# Reshaping a minibinder for a Pediococcus methyltransferase

The target is methylated-DNA--[protein]-cysteine S-methyltransferase from Pediococcus.

Target sequence: MEAYYTRIFANQSEYYLISTQKGLLFVGSPNADLKEVEKFYPDIDLIESDEFNQDAATQIIDYLNGKRDNFNLKLDIESGTKLQQEVWNNLQLIPRGTTVTYTELAKRVGHPDAVRAVASAVGKNPLMVVIPCHRVIRKDGSVGEYRGGSAMKRRLLAMESGTKL

Starting binder: QKSFADIFEDPANTRKFVRRLRQRLSGDEGRRFAEALEQAAAEKSGKDFYQALVQAARQELSPENRERLMEVLLELQDEQ

Predicted structure:
């Protein structure tokens, strides 16, 4: 699969953005190696190019700087299991400034007794930031795991709610 | 338990969903969104309709209207 990557800088961190002609495919963890994407797409063929990433770069930078609330981006999310697809679609419906628990998300995706499998699907979200997996928290209110680290998850939640860290 | 995508395999649920959205969403934003989904329902069903719904909601809906959208989805899920 041919894909096009570029590097962006925001909030003192570097992010790789990777797109196909269908849309944004992957958002890298802060300061992670480009090879991170191979854990999600083992057969990816990477080409350095800004061609398909300009809109994503602008919007993600604006969001991380608190200047944008929503994304108007085409996403390439045709991969993944049926459960992963259901989870990732449901994540996109969680409004900015709100959260749901892993238990409630499992109920919404039709698998209320498979909370661990749903949590695993949340963690395998290839499009962090844009697909808002950071909006899913534990029932006790703790933030849980996040591919970008718990500090980043707390910052995003605080920014979205208008709460200062 | 049916997922939201599974609900839309039955066109009667899709029509009920769109009707409830028209009544529940507010403002010009809500009216335009419900009209767009009505058009999508004529062309798409099941997973394809749900994906169009998700994409439109992500791009077009305020947090307030997205909460109302979720209320309608949960009502339909509970009725299954």

All structures and binding changes here are predictions from a computational model, not measurements.

## Helices 4 and 5 of the binder

The first mutant carries M70Q, and its predicted affinity rises relative to the starting design. Binder M70, on helix 5, rests against target L93 and R108. Glutamine gives up L93 but stays against R108 and hydrogen-bonds to target N90, so a long polar side chain appears to suit this partly polar patch. This mutant becomes the working design.

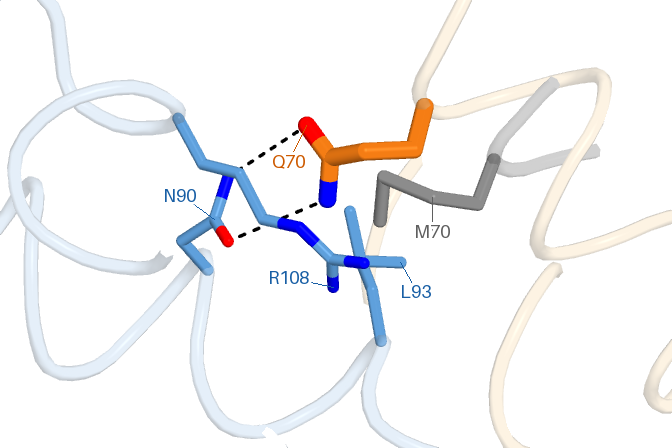
M70Q beside target N90, L93 and R108, with the old side chain gray, the new one orange and the target residues blue. Only one of the repeated predictions is pictured each time, with dashes for its possible hydrogen bonds; the discussion ignores those that don't recur across predictions.

For Q59R with Q70A, computed affinity declines sharply. Arginine touches target N72 without the glutamine's hydrogen bond, while alanine loses the bond to target N90 and hardly reaches R108. Either loss could matter, and neither replacement is kept.

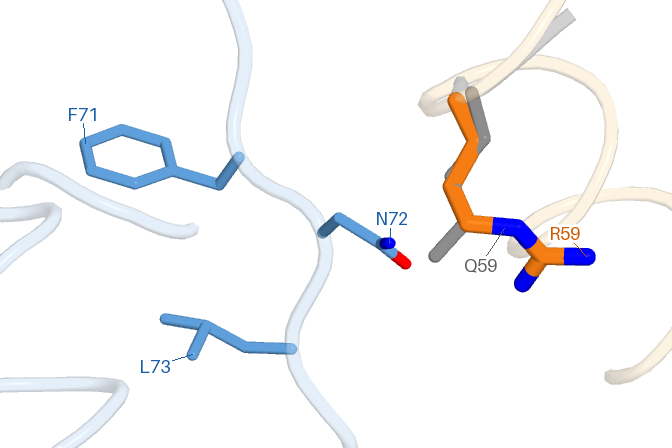
Q59R beside target F71, N72 and L73.

Q59F is probably a worse binder, according to the model. The ring lies against target N72 but cannot hydrogen-bond to it as glutamine does, plausibly a poor trade beside an amide. The working design keeps Q59.

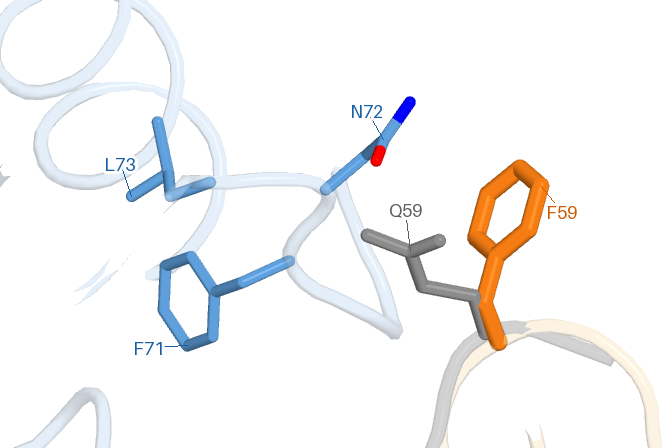
Q59F beside target F71, N72 and L73.

## Around target K82, E86 and L93

Predicted binding strength for S3R seems far lower than for the working design. The binder's serine sits against target E86. Arginine keeps that contact but brings its positive charge close to target K82, and the salt bridge from binder D6 to K82 disappears, as does the backbone hydrogen bond from binder A5 to E86. Repulsion and bulk may both unsettle this loop, and S3 stays.

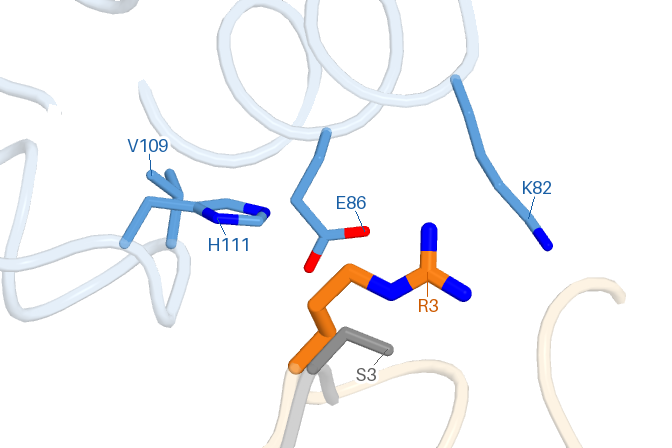
S3R near target K82, E86, V109 and H111, with the old binder laid onto the new pose.

The bottom line on V54M is much poorer predicted binding. Valine fits against target N89 and Q92, whereas methionine meets N89 and L93. The backbone bond from binder A5 to target E86 is also lost. This position on helix 4 may need a compact side chain, and valine is retained.

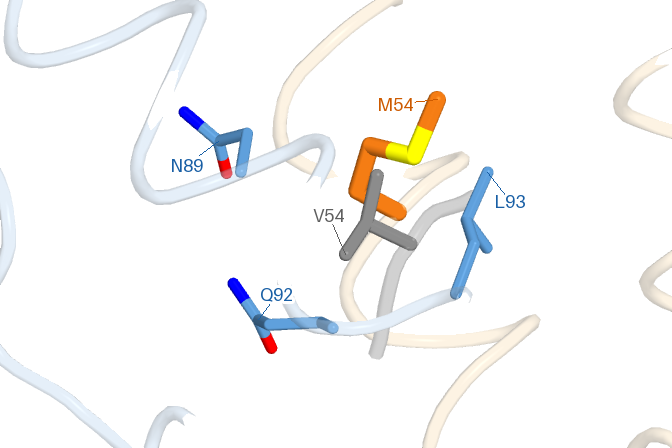
V54M beside target N89, Q92 and L93.

With L69W, predicted affinity falls far below that of the working design. Leucine only grazes target L93, and the mutant cannot be placed reliably on the target, so there are no new contacts to explain the drop. The replacement is discarded.

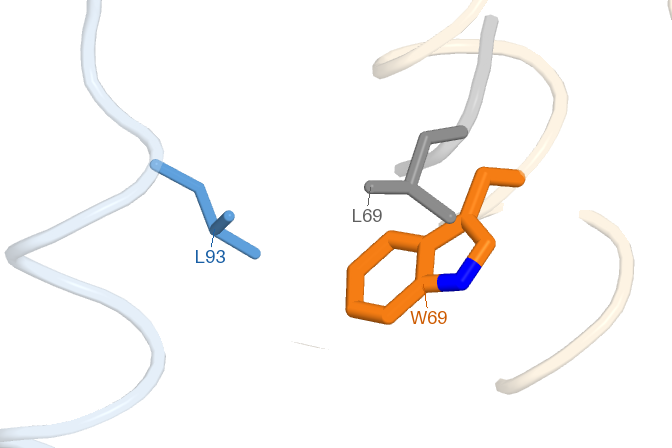
L69W near target L93.

## The target's Q85–E86 patch and neighbouring loops

For A5S with P63N, modelled affinity improves. Serine keeps alanine's backbone hydrogen bond to target E86 and adds another through its hydroxyl, a natural partner for a carboxylate. Asparagine preserves proline's contact with target P95 and also reaches R96, bonding to its backbone. The new polar contacts may outweigh the loss of binder D6's salt bridge, though their shares cannot be separated. Both replacements enter the working design.

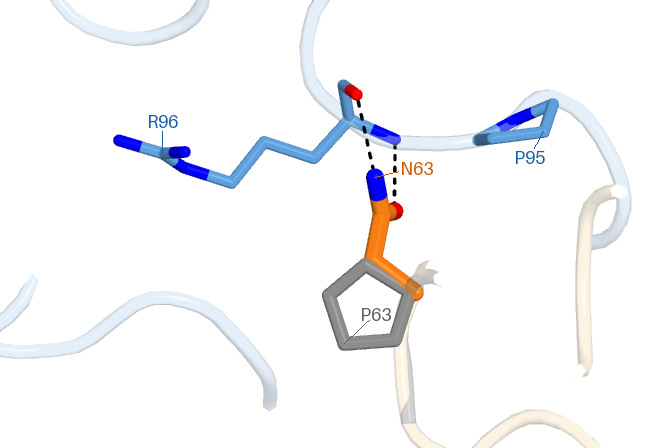
P63N beside target P95 and R96, with the old binder laid onto the new pose.

The combination of S5A, Q51G, Q59M and L73I is probably a neutral change in predicted binding. Alanine gives up the bonds to target E86, and methionine trades a bond to the backbone of target L73 for contact with N72. Binder positions 51 and 73 have little contact to lose. A new backbone bond between binder F4 and target R108 may compensate. None of these replacements is carried forward.

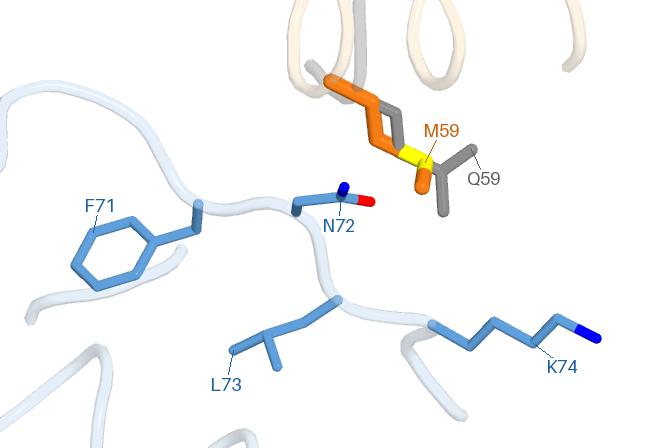
Q59M beside target F71, N72, L73 and K74.

Computed binding strength for K47Q seems level with the working design. Lysine has no lasting contact with the target, and glutamine only brushes target Q85, which suggests a peripheral position. The working design is unchanged.

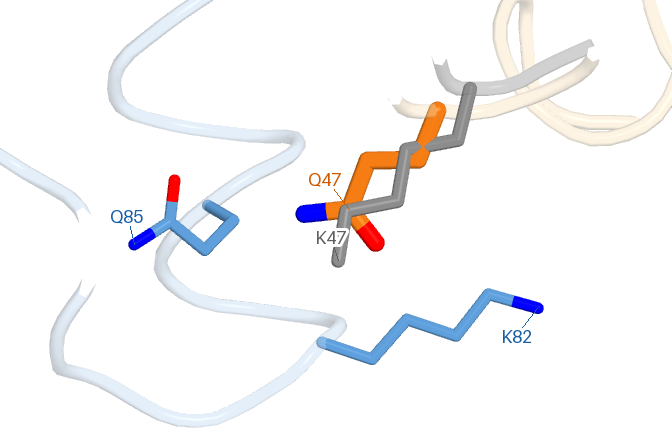
K47Q near target K82 and Q85.

## The binder's N-terminus and the helices alongside it

Taken together, K2S, S3D, F4L and R66A give poorer predicted binding. Binder F4 lies against target N90, L93 and R108, and leucine loses all of this, making only a backbone bond to target E86. Aspartate gains a salt bridge with target K82 and a hydrogen bond to H111, but sits near the like charge of E86. Alanine touches target P95, and position 2 remains marginal. Lost aromatic packing is one possible cause, and the set is dropped.

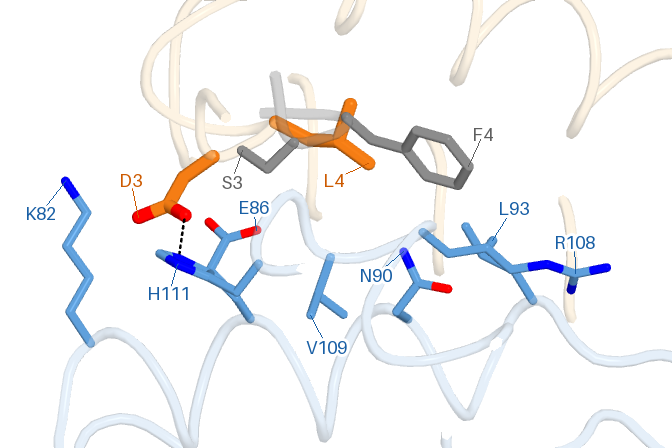
S3D and F4L among target K82, E86, N90, L93, R108 and H111.

For Q1M with Y50F, predicted affinity stays level. Methionine leans on target K107 just as glutamine does. Phenylalanine loses tyrosine's hydrogen bond to target N90 and its contact with E86, but still covers N89 and L93, hinting that the ring matters more than the hydroxyl. The pair is not adopted.

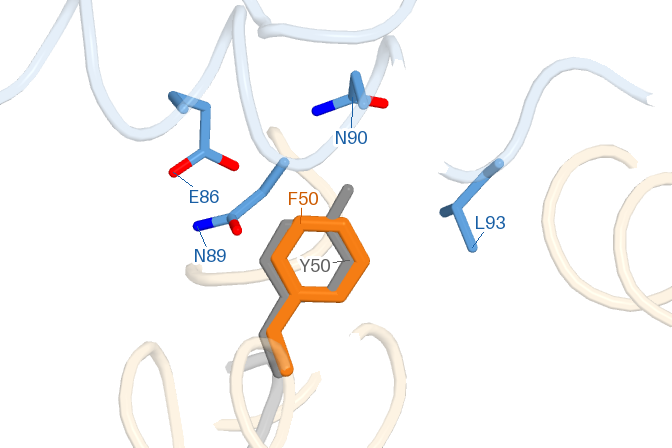
Y50F beside target E86, N89, N90 and L93.

For K2E with F4Y, computed affinity declines. Either residue at position 2 merely skims target G110. Tyrosine, however, leaves target L93 and keeps only faint contact with N90 and R108. Its hydroxyl may fit poorly where phenylalanine sits, although the charge reversal at position 2 could also contribute. The binder keeps K2 and F4.

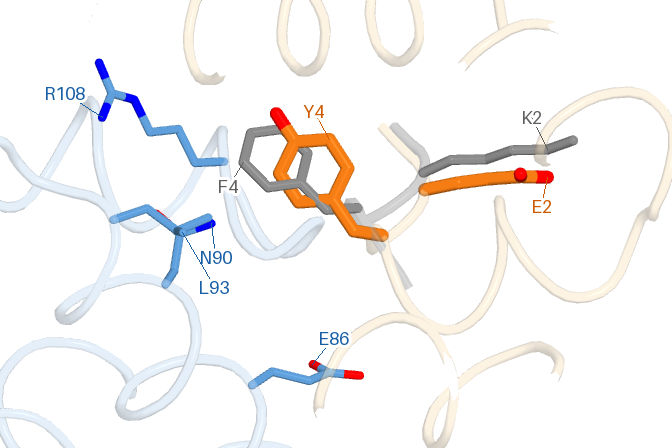
F4Y and K2E, with target E86, N90, L93 and R108.

The mutant with K2P, F4N, R58K and R66Y is predicted to be a much worse binder. Asparagine exchanges the ring's packing for a bond to the backbone of target R108. Lysine still bonds to target Q92 but, lacking arginine's broad guanidinium group, no longer engages the L73 backbone or L75. Tyrosine gains contact with target L93 and P95, while proline stays at the margin. The losses at binder positions 4 and 58 are plausible causes, and nothing is kept.

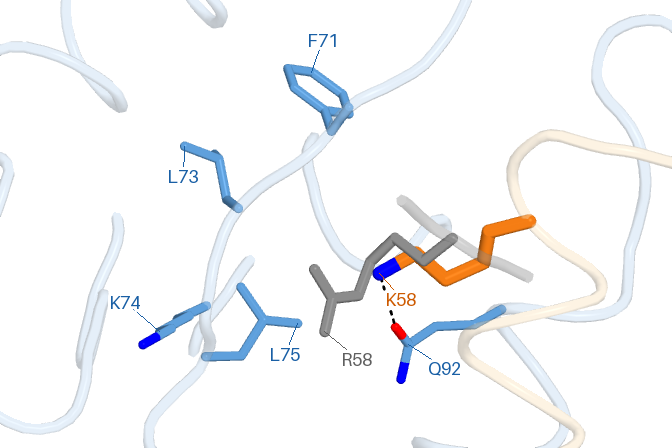
R58K beside target L73, L75 and Q92.

## The surface from target Q85 to R108

With Q1M, K47Q, R66M and Q70M, predicted binding strength seems higher than for the working design. R66M removes a positive charge near target R135 and lays a nonpolar chain on target L93 and P95. Q70M swaps hydrogen bonds for packing against target L93 and R108. Binder M1 adds contact with target G110, Q47 grazes target Q85, and binder D6 regains its salt bridge.

Q1M and K47Q appear earlier in neutral mutants, so the helix 5 pair is a tempting explanation, but no mutant isolates it. Since glutamine beats methionine at position 70 in the starting design, the preference there may depend on its neighbours. All four replacements are carried forward.

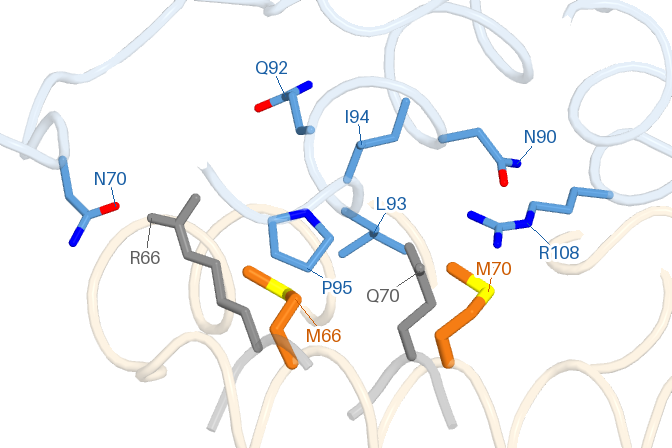
Q70M and R66M beside target N90, L93, P95 and R108.

The net result of M1Q, S5A, N63P and Q77R is poorer predicted binding. The first three restore starting residues, giving up contact with target K107, the bonds to E86 and the bond to the R96 backbone, respectively. Arginine bonds to the backbone of target K107 and R108 just as glutamine does, so the reversions seem the likelier cause. The working design stands.

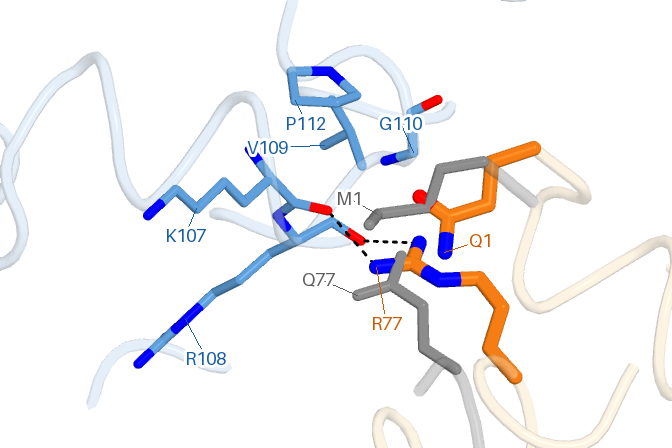
Q77R and M1Q near target K107, R108 and G110.

For Y50F alone, predicted affinity stays level with the working design. The ring still rests on target E86, N89 and L93, and only the hydrogen bond to N90 goes. The hydroxyl therefore looks dispensable, though tyrosine remains in place.

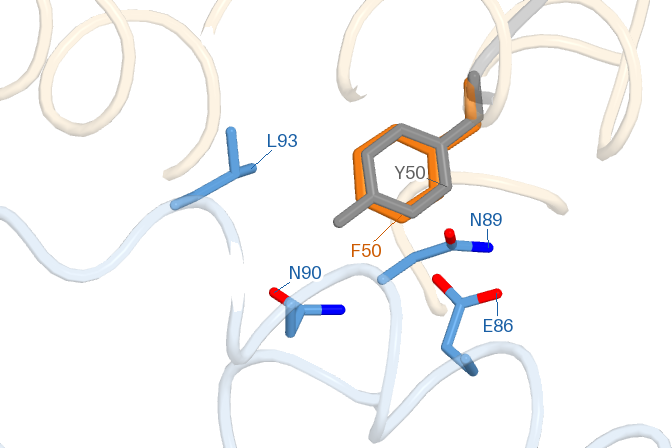
Y50F among target E86, N89, N90 and L93.

For Q51N, modelled affinity holds steady. The shorter amide hydrogen-bonds to target N89 instead of Q85, apparently an even exchange. The binder keeps Q51.

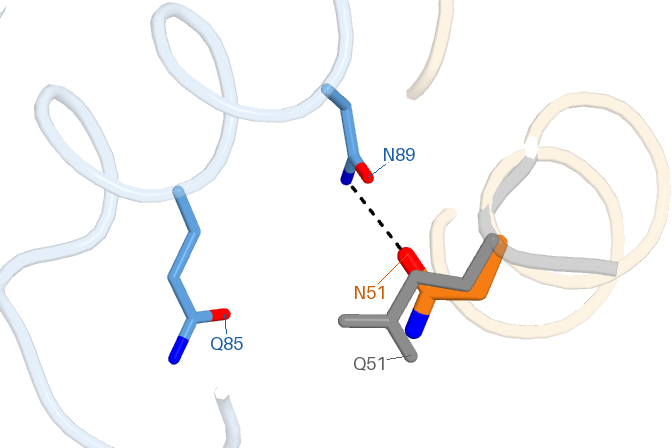
Q51N beside target Q85 and N89.

Combining K2R, S3Q, E67D and M70A probably makes a much worse binder, according to the model. Alanine loses methionine's hold on target L93 and R108. Glutamine leaves target V109 and bonds to H111, while neighbouring binder F4 comes away from target N90 and R108. Aspartate settles against target P95, and position 2 still scarcely meets the target. Lost packing at binder positions 4 and 70 could explain the drop, and the set is discarded.

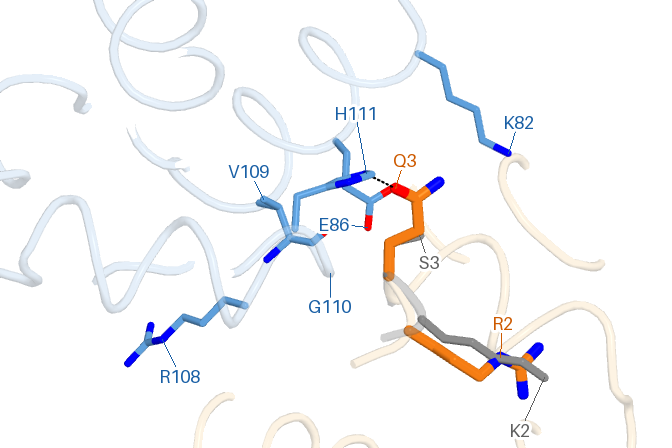
S3Q and K2R near target E86, V109, G110 and H111.

## The whole interface

The best design overall carries Q1M, A5S, K47Q, P63N and R66M, with position 70 back at methionine. Its interface is modelled with confidence, and it is predicted to bind far better than the start.

Final binder: MKSFSDIFEDPANTRKFVRRLRQRLSGDEGRRFAEALEQAAAEKSGQDFYQALVQAARQELSNENMERLMEVLLELQDEQ

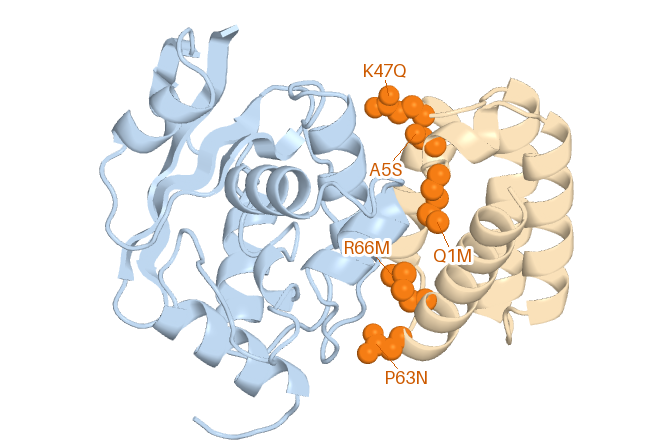
The final complex, with the target pale blue, the binder pale orange and side chains that differ from the start as orange spheres.

The predictions favor a binder that covers target L93, P95 and the side of R108 with largely nonpolar groups. That means phenylalanine at binder position 4, either tyrosine or phenylalanine at 50, compact valine at 54, methionine at 66, and a long side chain, methionine or glutamine, at 70.

Around this patch, they favor polar partners: binder S5 for target E86, D6 for K82, R58 for Q92 and the L73 backbone, Q59 for N72, and N63 for the R96 backbone. Support for positions 4, 5, 58, 63 and 66 comes from combined replacements, and for D6 from contacts alone. Binder positions 47 and 51 appear tolerant.

The predictions disfavor arginine at binder position 3 beside target K82, methionine at 54, phenylalanine at 59 and tryptophan at 69. Every mutant that replaces F4 or trims position 70 to alanine also has weaker predicted binding, although each carries other replacements too.